The starting design is a nanobody set against a largely helical surface of a carboxymuconolactone decarboxylase family protein from Corynebacterium urogenitale. All structures and effects described here come from computation, not experiment.

Target sequence: MAFMCDSLPLDEVTPGAYRALLDLLRVSRSTSRRAQLPADIRELVCVRASQLNGCNVCLDVHIPLAVRAGVAREKLAALEKRRDPPANGAVQWTEAEVAALDLAERLTLTADPRWGNKTELAQAVARAAEVFSREQIAALEWTVVTINSFNRVSILGDL

Starting nanobody: EVQLQESGGGLVQAGGSLRLSCAASGSISGGILVGWYRQAPGKQREVVAVIILQFIEEYVDSVKGRFTISRDNAKNTVYLQMNSLKPEDTAVYYCNVKRFFRGRKEEWGKGTLVTVSS

This is the structural model for those sequences.
Amino acid sequence: MAFMCDSLPLDEVTPGAYRALLDLLRVSRSTSRRAQLPADIRELVCVRASQLNGCNVCLDVHIPLAVRAGVAREKLAALEKRRDPPANGAVQWTEAEVAALDLAERLTLTADPRWGNKTELAQAVARAAEVFSREQIAALEWTVVTINSFNRVSILGDL
Amino acid sequence: EVQLQESGGGLVQAGGSLRLSCAASGSISGGILVGWYRQAPGKQREVVAVIILQFIEEYVDSVKGRFTISRDNAKNTVYLQMNSLKPEDTAVYYCNVKRFFRGRKEEWGKGTLVTVSS
């Protein structure tokens, strides 16, 4: 039996809660600007989290934003296989990109033993501190929290 | 199905202004991406300006500072204010709305021609 023919996305059923999520996004982006977190790093992290969570809607949003923020197209194409690249897929990642991506991946998949544990997450934060200021790390962490929340809401709205 | 209808195109002298409107037959308040694209003869359709999640505005570099996108959800309408027009802005301009729906995620308008003379 089909119990539901259509999904009822959270932005329609609970518009106040969705508006609060949009407000969080607005604050997260202003926090990133004030911390001088580079826009290309912010969008690269959003794309990666959206890949890990399987959010096609969020990819439709964030891939174009990443390109406009200056993320090279070959980096976006190589991103999903960054840790296991093909033999002739030599993409050079900066130290900042590696630190931001490692933090984003581990924070998104905190319960997945393939991505480590809480100790390894703490080490990823410590490595990020070698290339980012304290304020940039906070902005990056809020970016990851925010995109993960949007991933869930958008997936539920796209059933 | 939401239908989109563009208006406001026409012939204008370089340096002039036009305001494009895109009227939707239904609500666009749930639009994740709402925007304007253009296609010049012999070229691929390109993004001009988009509003993402109601407040994030992005513009192609060639129009920054000259074009302004806006939306009025109460009127189900999207606007593109085009100032300081150049001959290279000549194109058919299309309105686009992307939303979440089972089986339907995107709507395009039929386009409105903008011609900018020398």

Numbering runs sequentially along each chain and follows no antibody scheme. The binder's CDR2 supplies much of the interface: I52 rests on target V61 and L65, L53 on target L22 and F150, F55 on target L25 and R26, and I56 on target R29. Target R68 forms a salt bridge with binder E58 and a hydrogen bond with the backbone of binder Y59. In CDR3, F100 lies against target V57, S154 and G157, while R102 hydrogen-bonds to the backbone of target C5.

Each trial makes replacements in the best binder so far, called the reference, and is compared with it.

## Trial 1: I56L/E58S

I56L/E58S ranks lower than the starting design and is dropped. The variant has no reliably modelled binding position, so its contacts are unknown. Serine cannot reproduce the salt bridge to target R68, and leucine changes the branching of the side chain against target R29. Either could be responsible.

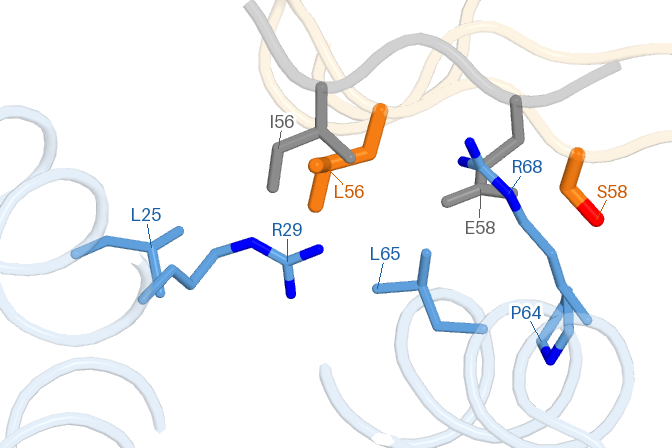
I56L/E58S near target R29, L65 and R68, with old side chains in gray, new ones in orange and target residues in blue. Here and below, any dashes link polar atoms that lie close in one sampled model; some don't hold up in repeat predictions, and the text doesn't count them.

## Trial 2: Q54D/K105R

Q54D/K105R leaves predicted affinity essentially unchanged. In CDR2, aspartate settles against target L22, which glutamine only grazes, while neither residue at CDR3 position 105 keeps hold of the target. Salt bridges appear elsewhere, from binder D61 to target R68 and binder R99 to target E12, but bring no net advantage. The reference stands.

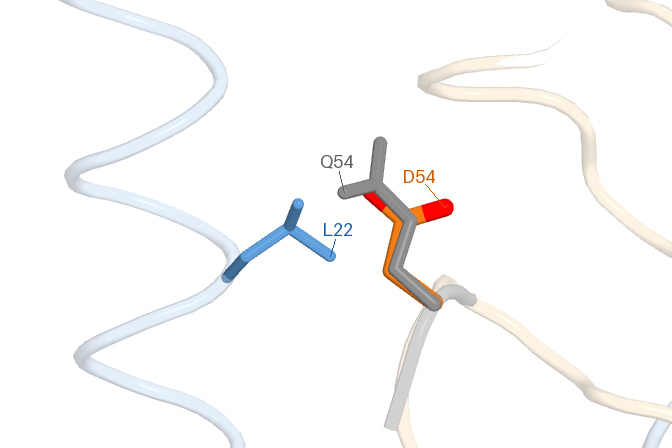
Binder replacement Q54D beside target L22.

## Trial 3: E58D/F101L

E58D/F101L ranks level with the reference and is not kept. The shorter aspartate preserves the salt bridge to target R68 but no longer reaches target L65. In CDR3, leucine meets target D11 and Y18, whereas phenylalanine merely brushes target E12. The lost and gained packing may offset each other.

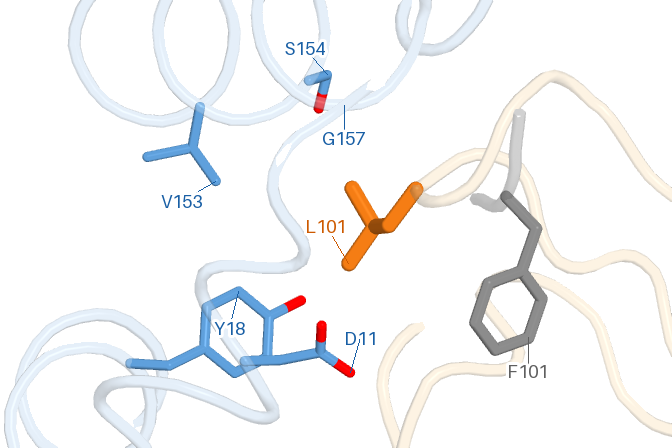
F101L near target D11 and Y18, with the old binder superimposed on the new pose.

## Trial 4: F55E/Y59L

F55E/Y59L is predicted to bind worse and is discarded. No dependable arrangement of the complex emerges. Glutamate puts a charge where the CDR2 phenyl ring covers target L25 and R26, plausibly sacrificing nonpolar packing. Binder Y59 bonds to target R68 through its backbone, which leucine retains, although a different side chain could shift it.

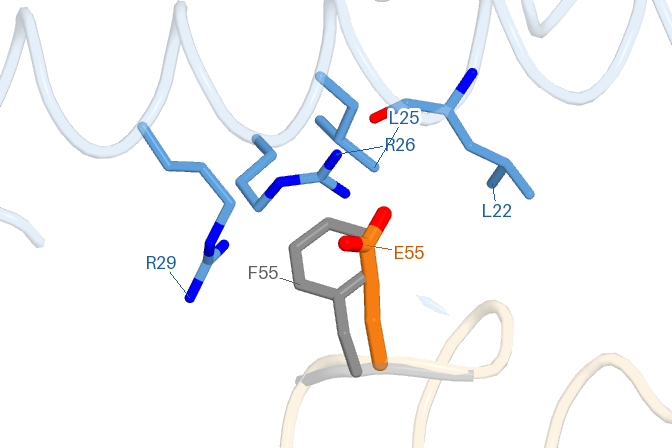
F55E near target L25 and R26, with the variant superimposed on the reference pose.

## Trial 5: I52L

The single replacement I52L underperforms in silico, so isoleucine stays. It sits against target V61 and L65, whereas the leucine variant cannot be placed with confidence. Since the two residues share size and nonpolar character, shape is the likely issue: branching next to the backbone may suit this patch or support the CDR2 conformation.

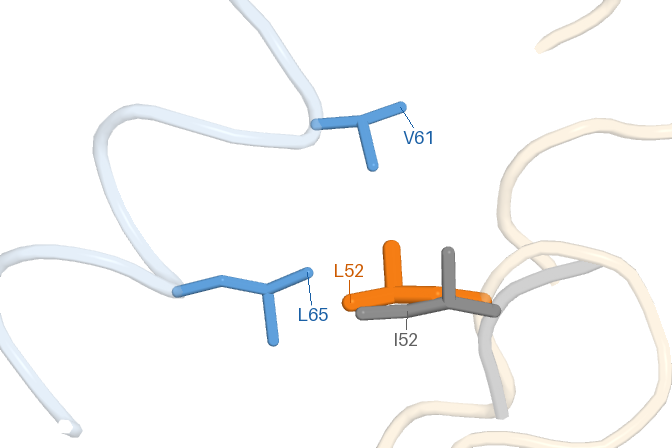
I52L beside target V61 and L65.

## Trial 6: Y59D/R102Y

With Y59D/R102Y, predicted affinity falls and the reference is retained. The original residues hydrogen-bond to target R68 from CDR2 and to the backbone of target C5 from CDR3. The variant's placement is too uncertain to show what becomes of these bonds. Both variants altering binder Y59 have ranked lower, but each carries another replacement.

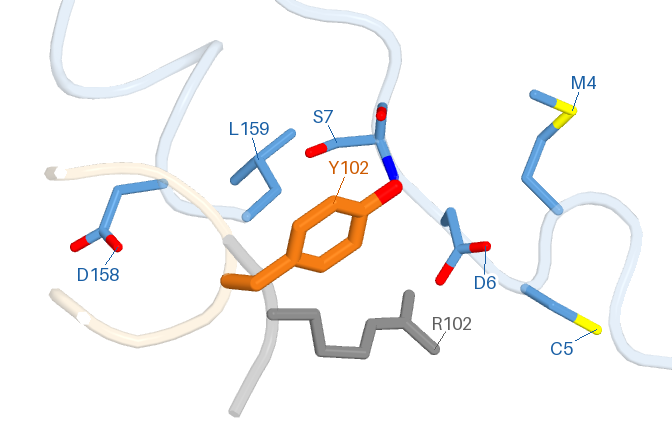
R102Y near target C5 and D6, with the variant superimposed on the reference pose.

## Trial 7: S29E/L53Y

S29E/L53Y outperforms the starting design in silico and becomes the reference. Tyrosine keeps leucine's contacts with target L22 and F150, extends to target L25 and H62, and hydrogen-bonds to that histidine. An aromatic ring tipped with a hydroxyl suits a nonpolar site containing a polar partner.

In CDR1, glutamate only skims target Y18, where serine has no lasting contact. Binder D61 also gains a salt bridge to target R68. The contacts suggest that tyrosine contributes more, though the replacements are not tested separately.

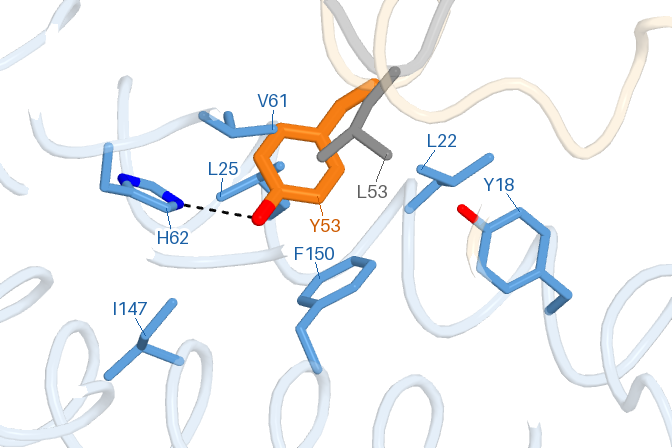
L53Y among target L22, L25, H62 and F150.

## Trial 8: F55L/R102S

F55L/R102S is predicted to bind about as well as the reference and is not adopted. Leucine still covers target L25 and R26 but loses target R29, suggesting that an aliphatic group can do much of the ring's work. Serine gives up the salt bridge to target D6 and the backbone hydrogen bond to target G157 that arginine makes in this reference, at no evident net cost.

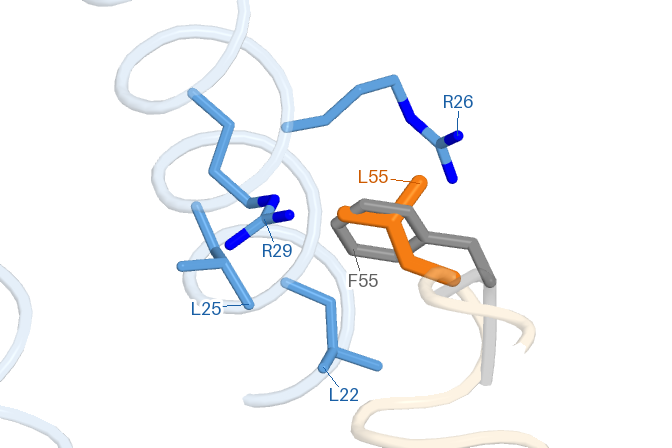
F55L beside target L25, R26 and R29.

## Trial 9: F100L/F101T

F100L/F101T is predicted to stabilize the complex, and both CDR3 replacements are carried forward. Leucine keeps target Y18 and S154, adds target F150 and V153, and hydrogen-bonds through its backbone to that serine. Threonine retains target P9, reaches target V153 and G157, and hydrogen-bonds to target D11.

Neighbouring binder R99 gains a salt bridge to target D11. Smaller side chains may let the loop seat more closely, bringing its polar groups within bonding distance.

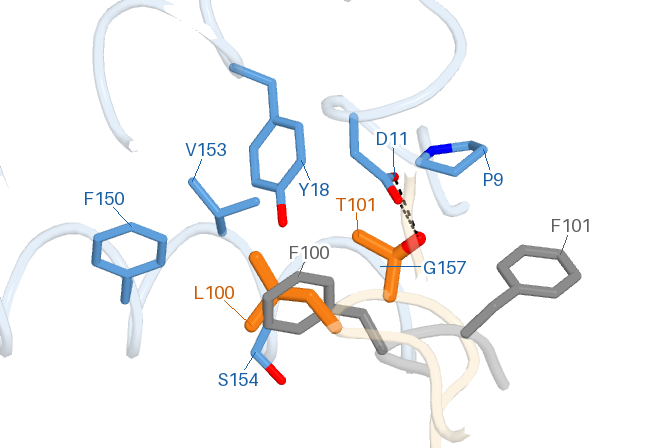
F100L/F101T among target P9, D11, Y18, V153 and S154.

## Trial 10: E29Q/R99H

Predicted affinity holds steady with E29Q/R99H, and the reference remains. Glutamine loses the salt bridge that binder E29 now makes to target R19, and histidine loses those from binder R99 to target D11 and E12. These charge pairs may be worth little overall, as is common where water competes for them.

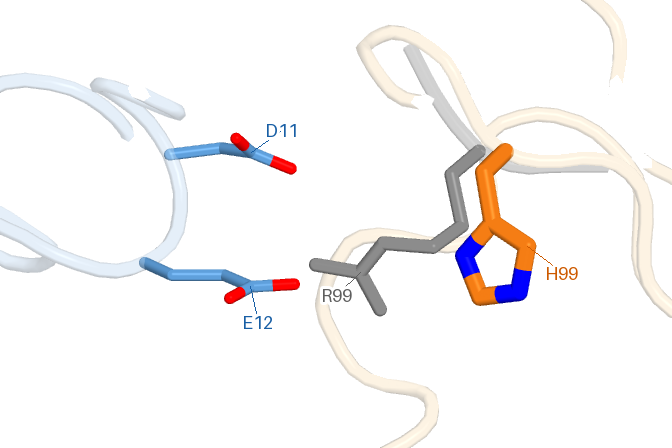
R99H near target D11 and E12.

## Trial 11: G30A/Y53Q

G30A/Y53Q ranks far lower and is rejected. In CDR1, alanine rests on target D11, which glycine scarcely reaches. Glutamine keeps target L25 and V61 but loses target L22, F150 and the hydrogen bond to H62. The missing ring is the likelier cause, although alanine may contribute.

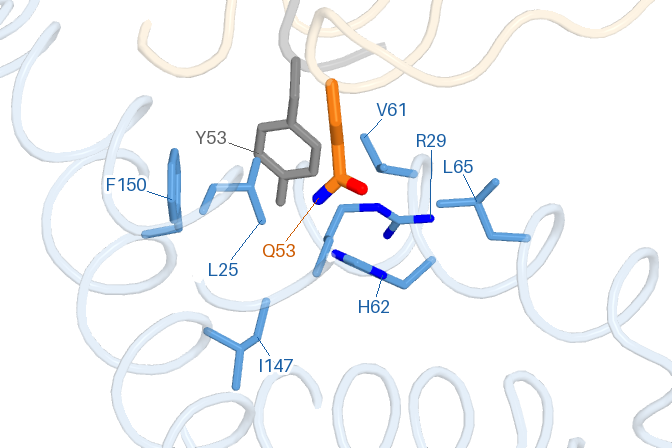
Y53Q among target L25, V61, H62 and F150.

## Trial 12: G30W/L33M

G30W/L33M performs on a par with the reference in silico and is set aside. Tryptophan spreads over target D11, E12, P15 and Y18, far beyond glycine's reach, and methionine firms up leucine's faint contact with target V61. Meanwhile, binder Y53 loses target V61 and binder L100 loses target F150. More contact from CDR1 does not by itself raise the ranking.

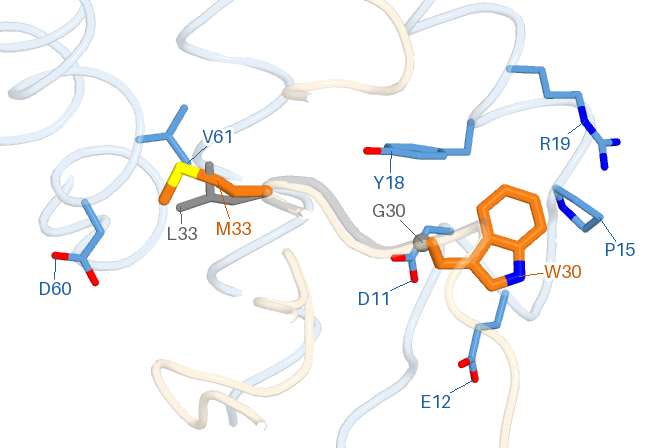
G30W/L33M near target D11, E12, P15, Y18 and V61.

## Trial 13: E29F/R102H

E29F/R102H makes no appreciable difference to predicted binding, so the reference stays. Phenylalanine exchanges the salt bridge to target R19 for packing against target P15, Y18 and R19. Histidine loses arginine's salt bridge to target E12 but keeps the main-chain hydrogen bond to target G157, which needs no particular side-chain group.

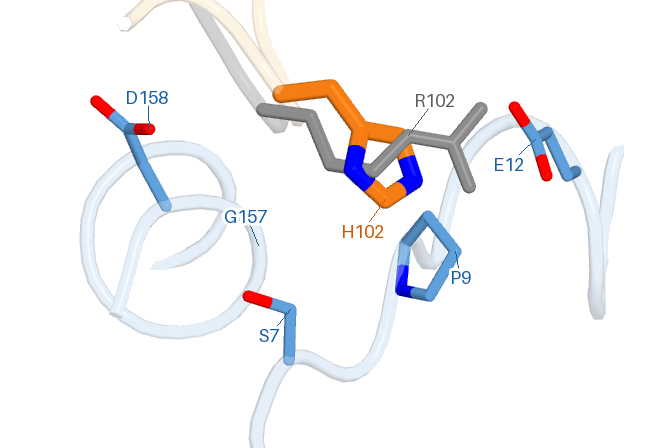
R102H near target E12 and G157.

## Trial 14: Y53N/G103D

Predicted affinity falls sharply with Y53N/G103D, and neither replacement is kept. Asparagine touches target L22 and L25 but falls short of target V61, H62 and F150. In CDR3, aspartate lies against target V57 and D158, where glycine only grazes the valine. Lost tyrosine contacts and repulsion between the two carboxylates could both contribute.

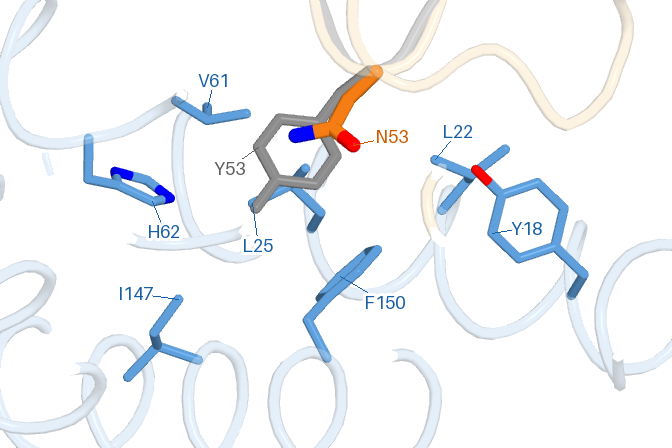
Y53N among target L22, L25, H62 and F150.

## Trial 15: Y53G

Y53G is predicted to destabilize the complex greatly, and tyrosine is retained. Glycine leaves only a glancing contact with target L22, without the ring's packing or the hydrogen bond to target H62. Binder I32 and F55 also lose target V61 and R29, respectively. This lone replacement isolates the importance of position 53, though it cannot separate lost contacts from added loop flexibility.

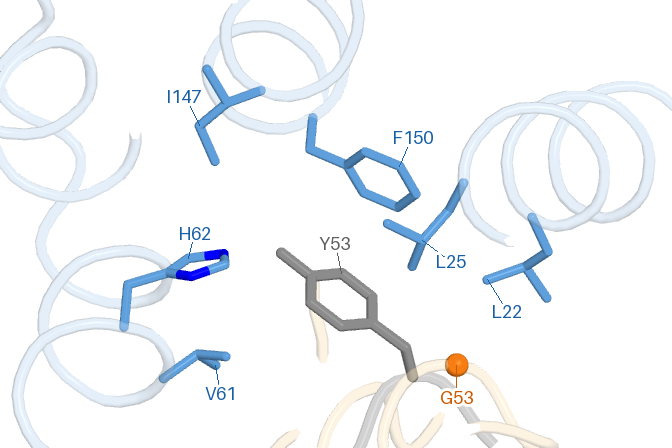
Y53G among target L22, L25, V61, H62 and F150.

## Trial 16: R102F

R102F ranks alongside the reference, which stays in place. Phenylalanine leans on target E12 instead of pairing with its charge, and the backbone hydrogen bond to target G157 disappears. Neither polar interaction appears essential at this CDR3 position.

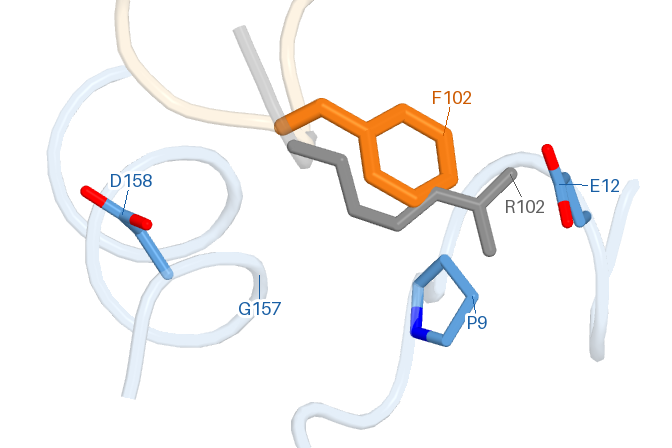
R102F near target P9, E12 and G157.

## Trial 17: G30N

G30N is predicted to bind better and becomes the reference. Where glycine makes only marginal contact, asparagine hydrogen-bonds to the backbone of target D11 and lies against target Y18. Binder R104 gains contact with target N56, while the salt bridges from binder E29 to target R19 and binder R99 to target D11 are lost. Because the earlier tryptophan-containing variant brings no gain, a well-placed amide probably matters more here than bulk.

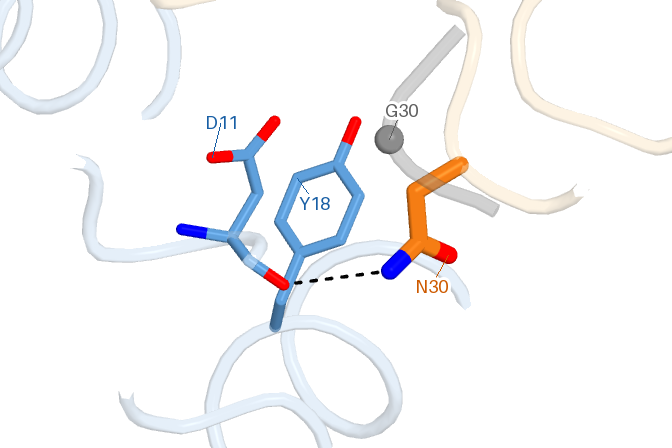
G30N beside target D11 and Y18.

## The resulting design

The best design overall carries S29E/G30N/L53Y/F100L/F101T. It ranks far higher than the start, and its interface is predicted with confidence.

Final nanobody: EVQLQESGGGLVQAGGSLRLSCAASGSIENGILVGWYRQAPGKQREVVAVIIYQFIEEYVDSVKGRFTISRDNAKNTVYLQMNSLKPEDTAVYYCNVKRLTRGRKEEWGKGTLVTVSS

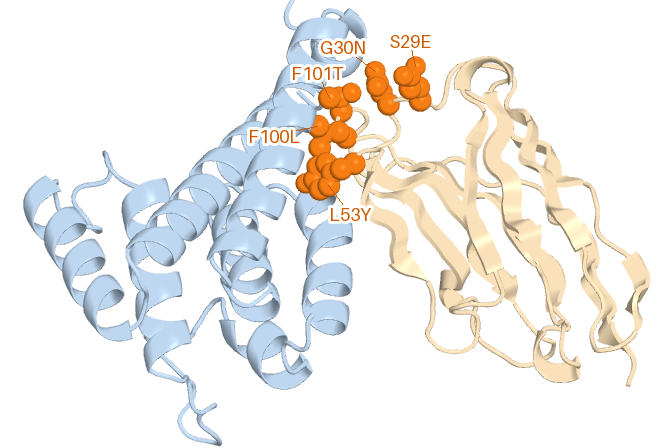
The whole final complex, with the target in pale blue, the binder in pale orange and side chains that differ from the start as orange spheres.

## What this target wants from a binder

The predictions favor a CDR2 built around Y53, with its ring among target L22, L25 and F150 and a hydrogen bond to target H62. Around it, they favor isoleucine at binder position 52, a nonpolar side chain at 55 and an acid at 58 facing target R68, although the last two preferences rest on paired replacements.

Near target D11 and Y18, they favor modest side chains and hydrogen bonding: asparagine at binder position 30, and leucine with threonine at 100 and 101 in place of two phenylalanines. Binder positions 29, 99 and 102 appear tolerant, since variants lacking their salt bridges rank about the same.

The predictions argue most strongly against trading binder Y53 for glycine or, less directly, an amide side chain. They also disfavor leucine at binder position 52. On evidence from paired replacements alone, an acid at 55, loss of the acid at 58 and replacement of Y59 are best avoided.